# Fitting a minibinder to glycoprotein hormone alpha-2

The binder covers a surface of glycoprotein hormone alpha-2 built mostly from β-strands, where exposed backbone runs beside hydrophobic patches and scattered charges.

Target sequence: MPMAPRVLLLCLLGLAVTEGHSPETAIPGCHLHPFNVTVRSDRLGTCQGSHVAQACVGHCESSAFPSRYSVLVASGYRHNITSSSQCCTISSLRKVRVWLQCVGNQRGELEIFTARACQCDMCRFSRY

Starting 80-residue minibinder: HEGKIYKVYLVKITFEDDPEFEFWIIIYNKDGKYRMIYNKERQQEFGKRILENGGKLIAEVDELELTEKELEELVKKYIQ

Folding the sequences together gives this model.
Amino acid sequence: MPMAPRVLLLCLLGLAVTEGHSPETAIPGCHLHPFNVTVRSDRLGTCQGSHVAQACVGHCESSAFPSRYSVLVASGYRHNITSSSQCCTISSLRKVRVWLQCVGNQRGELEIFTARACQCDMCRFSRY
Amino acid sequence: HEGKIYKVYLVKITFEDDPEFEFWIIIYNKDGKYRMIYNKERQQEFGKRILENGGKLIAEVDELELTEKELEELVKKYIQ
Repeated sequence: MPMAPRVLLLCLLGLAVTEGHSPETAIPGCHLHPFNVTVRSDRLGTCQGSHVAQACVGHCESSAFPSRYSVLVASGYRHNITSSSQCCTISSLRKVRVWLQCVGNQRGELEIFTARACQCDMCRFSRY
Repeated sequence: HEGKIYKVYLVKITFEDDPEFEFWIIIYNKDGKYRMIYNKERQQEFGKRILENGGKLIAEVDELELTEKELEELVKKYIQ
């Protein structure tokens, strides 16, 4: 009895297509995010060009930990928890070559830097 | 009697529709590695605006050749 329930198989394929995924509205962690940038340079004359680069964006969690002895003594033992804020920062760069259009119908090439990786780090002046 | 000369990139980044919000980056090569100097709190504020509004940005790039002392003065001038 070779009755194949071929009609049932077609219905299952339709259901698989309807599995929706809700768009993620928040990006919870520190990550690379693409952005459009117009690069301008006067090195080769008046030049500019538009490109897609990467930035580090997102949230980092604050840390809390027991205060060090020197902090405890200075505060008269009123501050037994030390907290630190973290920022989403660039942890490495990548050099890319981009084309620029210059005055006089000429073209230039420039090396620019874009983020390659991100990390959570202390919110201070960067000295990379 | 002069020090090593660094190739330095001075980069100003602004939003196309808000040029008063400036973000400065200094990039230079030391010992074969690229180093970057910027204000981390400013960068984080910049990143939040990219996420909220998208980013059409302007990057103005100046190439400089500086001694280490001149690089330190550049950092003091632009990286607040």

Binder strand 4 pairs with the target strand carrying T38 and R40, helix 1 lies against target V57 and C87, and strands 1–3 meet target F113.

All structures and outcomes here come from computational predictions of the complex, and none is measured. Each mutant is made from, and compared with, the reference: the best design so far, initially the starting sequence. Mutations always refer to the binder.

## 1. M36V and K56L

Problem: What happens with M36V in strand 3 and K56L in a loop?

Solution: The pair comes out behind in the prediction. Binder M36 rests against target I90, L93 and Y128, while K56 only grazes target N36. The mutant cannot be placed reliably, and neither mutation can be blamed separately.

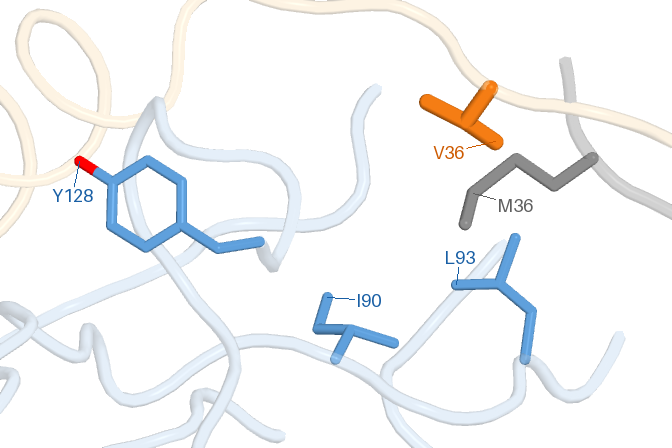
M36V, with the old side chain gray, the new one orange, and target I90, L93 and Y128 blue. In every panel, a dashed line is a polar contact in that particular model; only those that persist from model to model count as bonds in the text.

## 2. E63M

Problem: How does E63M, removing a charge from strand 4, fare?

Solution: Predicted binding is about the same. Methionine gives up the salt bridge to target R43 but still touches that residue, suggesting the charge pair is dispensable.

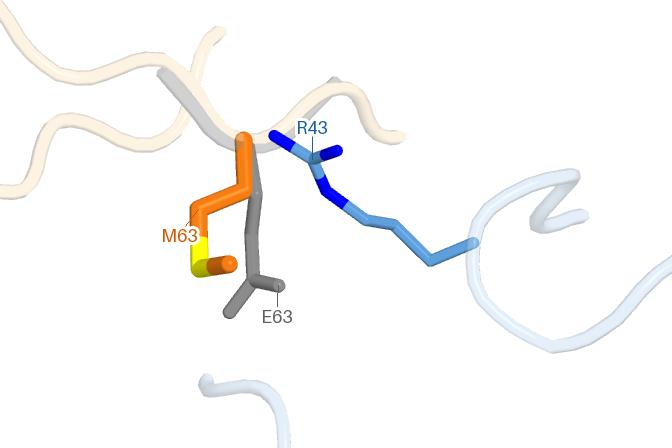
E63M beside target R43, with the old binder overlaid on the new pose.

## 3. Y34W

Problem: What follows from enlarging a strand 3 ring with Y34W?

Solution: The mutant ties with the reference in the prediction. Tryptophan stays against target F113 and reaches target L9, but loses the hydrogen bond to target K95. These changes may offset each other.

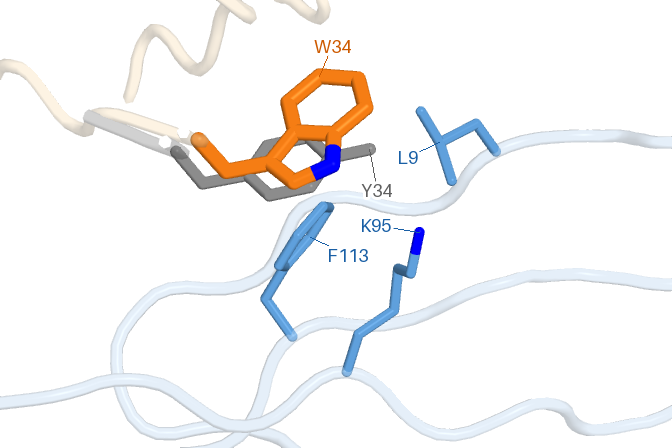
Y34W with target L9, K95 and F113.

## 4. K40N

Problem: What does K40N do in helix 1?

Solution: This mutant is predicted to bind more weakly. Lysine lies against target T89 and S126 and forms a salt bridge with target D121. Asparagine is shorter and neutral, but the mutant's placement is too uncertain to establish a cause.

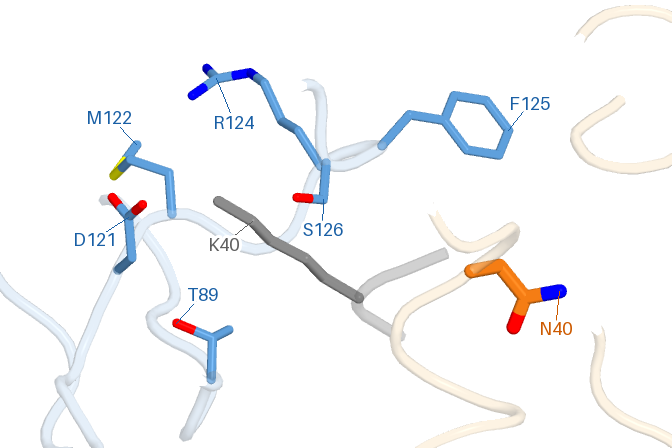
K40N overlaid on the earlier pose, near target T89, D121 and S126.

## 5. L57T

Problem: How does strand 4 respond to the smaller, more polar side chain of L57T?

Solution: The mutant comes out far ahead in the prediction and becomes the reference. Threonine keeps leucine's contacts with target F35 and V37 and the backbone hydrogen bond to T38, losing the one to N36. Binder F46 gains contact with target F35, and binder Y34 adds packing against target K95. The interface may settle differently, though the local contacts do not explain so large a gain.

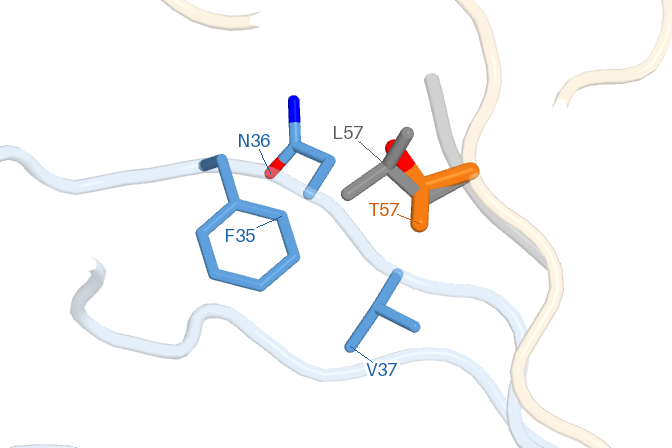
L57T beside target F35, N36 and V37.

## 6. T57V

Problem: What happens when T57V swaps that hydroxyl for a methyl group?

Solution: The prediction hardly moves, so T57 stays. Similarly shaped valine makes the same contacts with target F35, V37 and T38, implying that the hydroxyl is not essential.

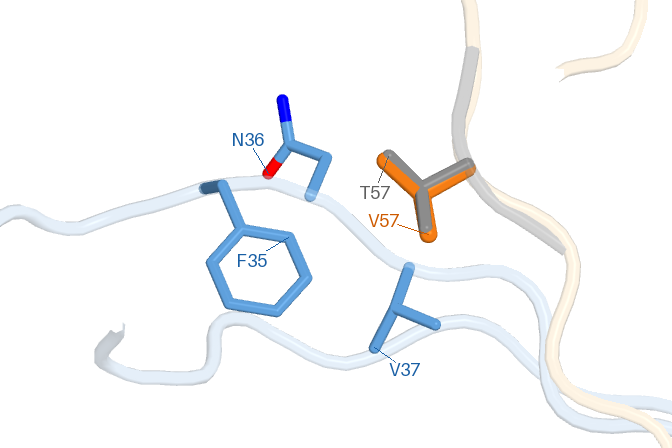
T57V beside target F35, N36 and V37.

## 7. A59K

Problem: How does A59K, in the paired stretch of strand 4, compare?

Solution: Weaker binding is predicted. Lysine retains the backbone bonds to target T38 and R40, touches V37 and V39, and hydrogen-bonds to the backbone of target F113. Placing a charge among hydrophobic residues may cost more than these contacts return.

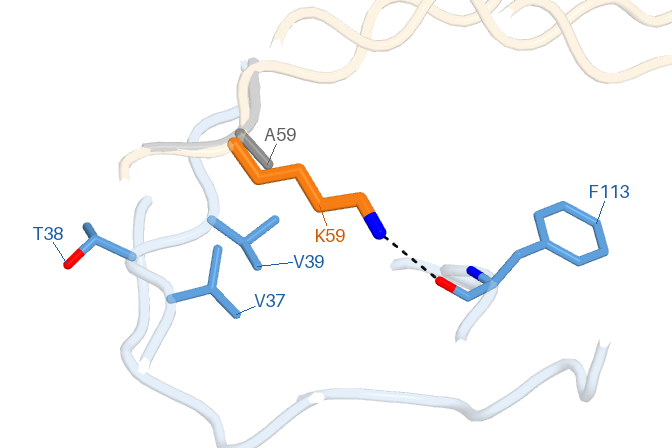
A59K among target V37, T38, V39 and F113.

## 8. F46W and G47V

Problem: What comes of adding bulk to helix 1 with F46W and G47V?

Solution: The mutant falls behind in the prediction. Tryptophan keeps target F35 and adds L15 and A55, while valine presses on target V57. However, the binder shifts, losing its salt bridge to target D121 and hydrogen bonds to the backbone of target I90 and C56. Crowding by either mutation or both is plausible.

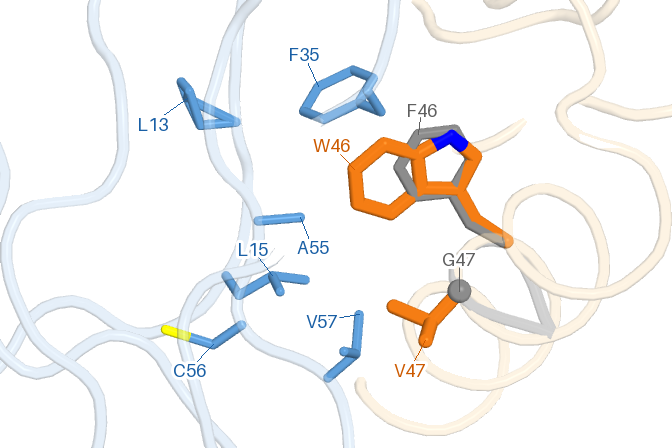
F46W and G47V near target L15, F35, A55 and V57, with the old binder overlaid on the new pose.

## 9. Y9Q

Problem: What is the effect of removing a strand 1 ring with Y9Q?

Solution: The mutant is predicted to bind more tightly, and Y9Q joins L57T in the reference. Glutamine preserves contact with target F113 and adds a hydrogen bond to the backbone of target E111. Its flexible amide probably reaches a partner that tyrosine cannot.

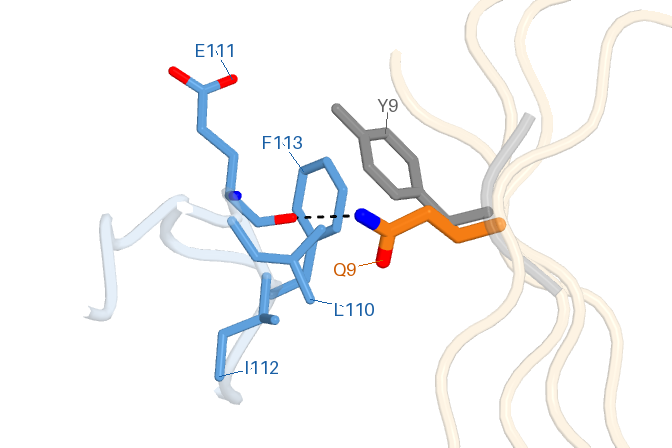
Y9Q with target L110, E111, I112 and F113.

## 10. L51F

Problem: How does L51F in helix 1 fare?

Solution: It draws level in the prediction. Phenylalanine covers target H33 and V57, as leucine does, and also reaches target P28 without evident benefit.

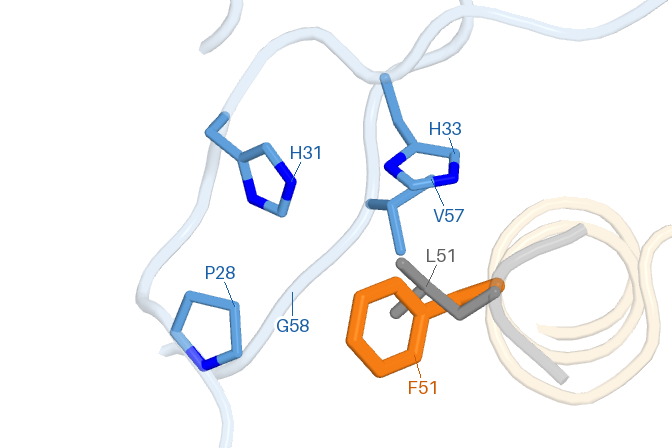
L51F near target P28, H33 and V57.

## 11. M36I

Problem: What does branching the side chain with M36I do in strand 3?

Solution: Predicted binding is essentially unchanged. Isoleucine keeps target L93 but loses I90, while binder T57 gains hydrogen bonds to the backbone of target N36. Methionine itself seems unnecessary here.

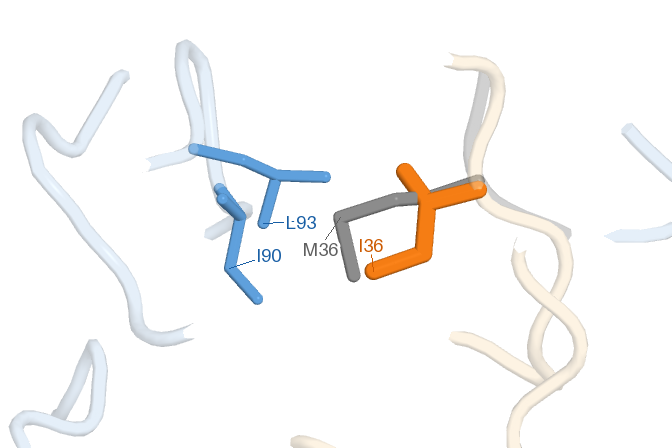
M36I with target I90 and L93.

## 12. R35G

Problem: What happens when R35G removes a side chain from strand 3?

Solution: The two designs finish about even in the prediction. Neither arginine nor glycine touches the target consistently, which may explain the tolerance.

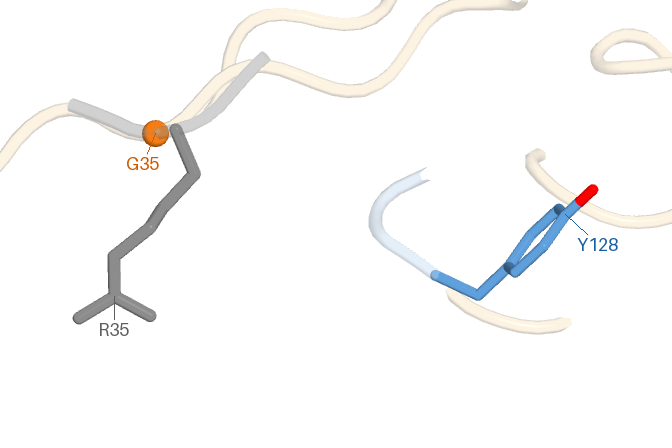
R35G with target Y128.

## 13. Y34D and K40N

Problem: How do Y34D in strand 3 and K40N in helix 1 fare together?

Solution: The pair keeps pace with the reference in the prediction. Aspartate retains target F113 but loses K95. Asparagine gives up lysine's contacts, including the salt bridge to target D121, for a hydrogen bond to the backbone of target R124. K40N alone falls behind on the starting design, so Y34D or the updated reference may cushion it; the contacts do not say which.

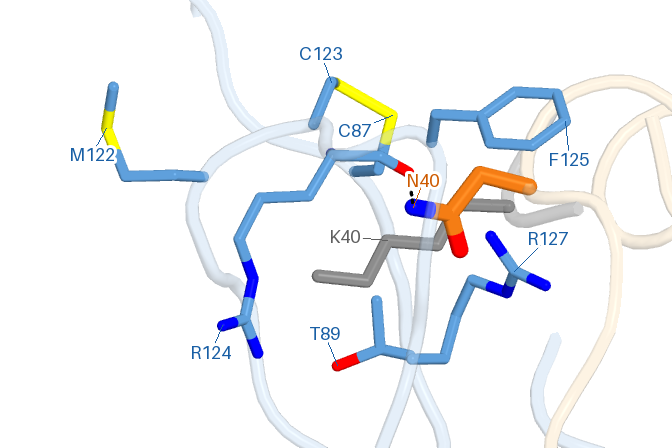
K40N near target C87, T89, M122 and R124.

## 14. T57W

Problem: What does a large ring do on strand 4, with T57W?

Solution: Modelled binding stays about the same. Tryptophan keeps the contacts with target F35, V37 and T38, while binder I50 gains target H33 and V57. Since tryptophan and valine both match threonine, neither small size nor β-branching alone explains the advantage over leucine.

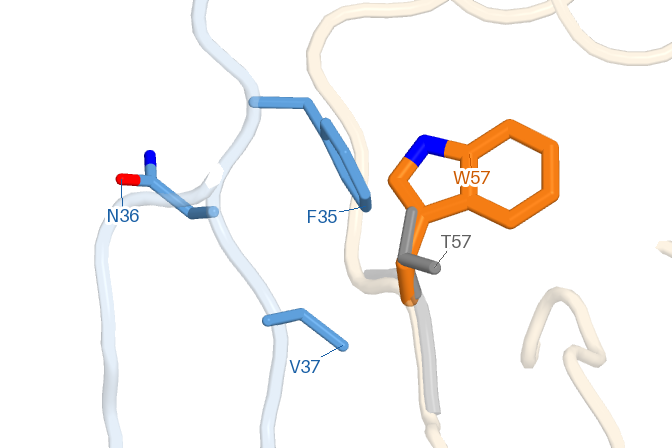
T57W beside target F35, N36 and V37.

## 15. T57Y and V61Y

Problem: What results from two tyrosines on strand 4, T57Y and V61Y?

Solution: Together they are predicted to bind more weakly. Binder Y57 preserves threonine's contacts, and Y61 extends beyond target L110 to V39 and I112. Because position 57 accepts tryptophan, bulk at 61 is the likelier cause, though it is not tested alone.

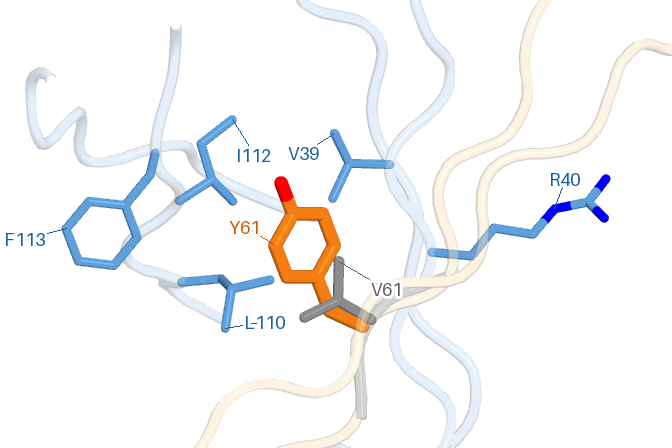
V61Y among target V39, R40, L110 and I112.

## 16. Y38Q

Problem: How does Y38Q, in the loop before helix 1, compare?

Solution: The prediction shows little difference. Glutamine loses tyrosine's hydrogen bond to the backbone of target I90 and finds no lasting replacement, so that bond appears to contribute little.

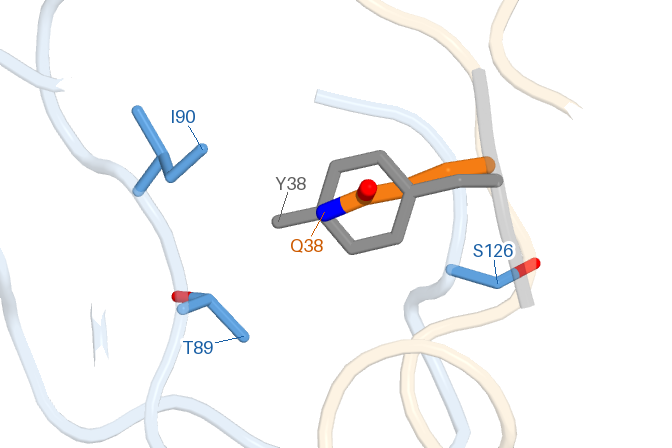
Y38Q with target T89, I90 and S126.

## 17. Q80L

Problem: What does Q80L do at the binder's C-terminus?

Solution: Expected binding holds steady. Glutamine only brushes target F125 and leucine only skims target Y128, probably burying too little surface to matter.

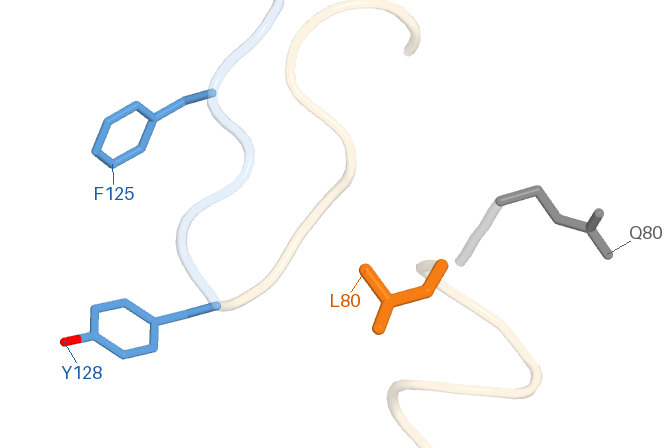
Q80L with target F125 and Y128.

## 18. I13Y and I25Q

Problem: What follows from I13Y in strand 1 and I25Q in strand 2?

Solution: The pair comes out ahead in the prediction, and both are kept. Neither isoleucine engages the target consistently, whereas tyrosine reaches target F35 and glutamine lightly touches target I90. Binder Q43 and Q44 gain hydrogen bonds to the backbone of target C88, although Q43 releases target C56 and binder M36 leaves target I90. Aromatic packing and the rearranged bonds may both help, but neither mutation can be credited separately.

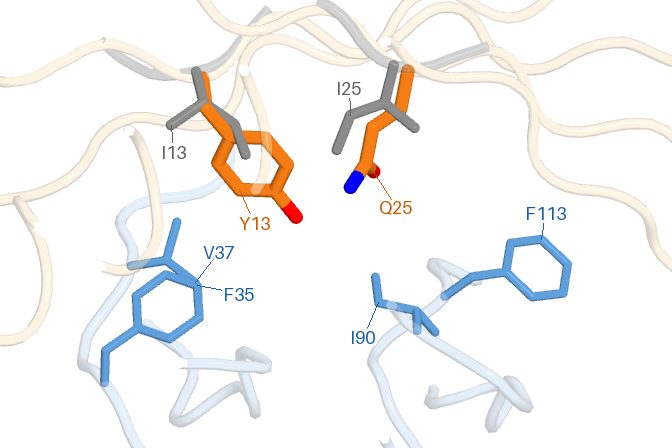
I13Y and I25Q with target F35, V37, I90 and F113.

## What the target wants

The best design carries Y9Q, I13Y, I25Q and L57T. It comes out far ahead of the start in the prediction, with a confidently modelled interface.

Final sequence: HEGKIYKVQLVKYTFEDDPEFEFWQIIYNKDGKYRMIYNKERQQEFGKRILENGGKTIAEVDELELTEKELEELVKKYIQ

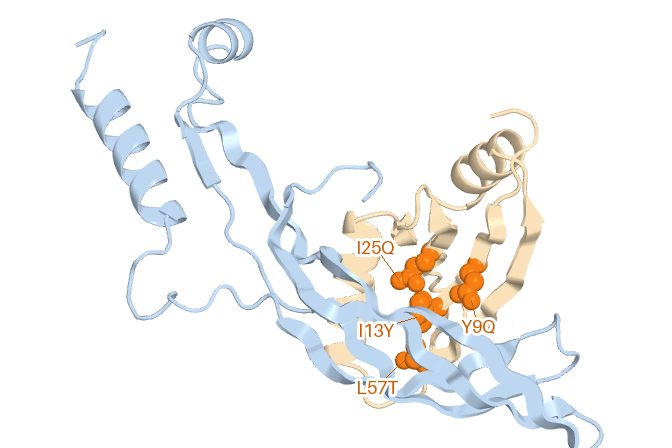
The final complex, with the target pale blue, the binder pale orange and side chains that differ from the start as orange spheres.

The predictions favor backbone pairing between binder positions 57, 59 and 61 and target T38 and R40. Threonine is preferred to leucine at 57, with valine and tryptophan doing about as well as threonine. Alanine suits 59, and valine suits 61.

Around that strand, the favored design covers target F35 with aromatic Y13 and F46, and places hydrophobic side chains at 36 and 51 against target L93 and V57, respectively. Binder glutamines bond to exposed backbone: Q9 to target E111, and Q43 and Q44 to target C88. Lysine remains the safer choice at binder position 40, opposite target D121, though its value depends on context.

The predictions disfavor lysine at 59 and the pairs M36V with K56L, F46W with G47V, and T57Y with V61Y. Adding bulk simply to touch more of this target does not reliably improve predicted binding.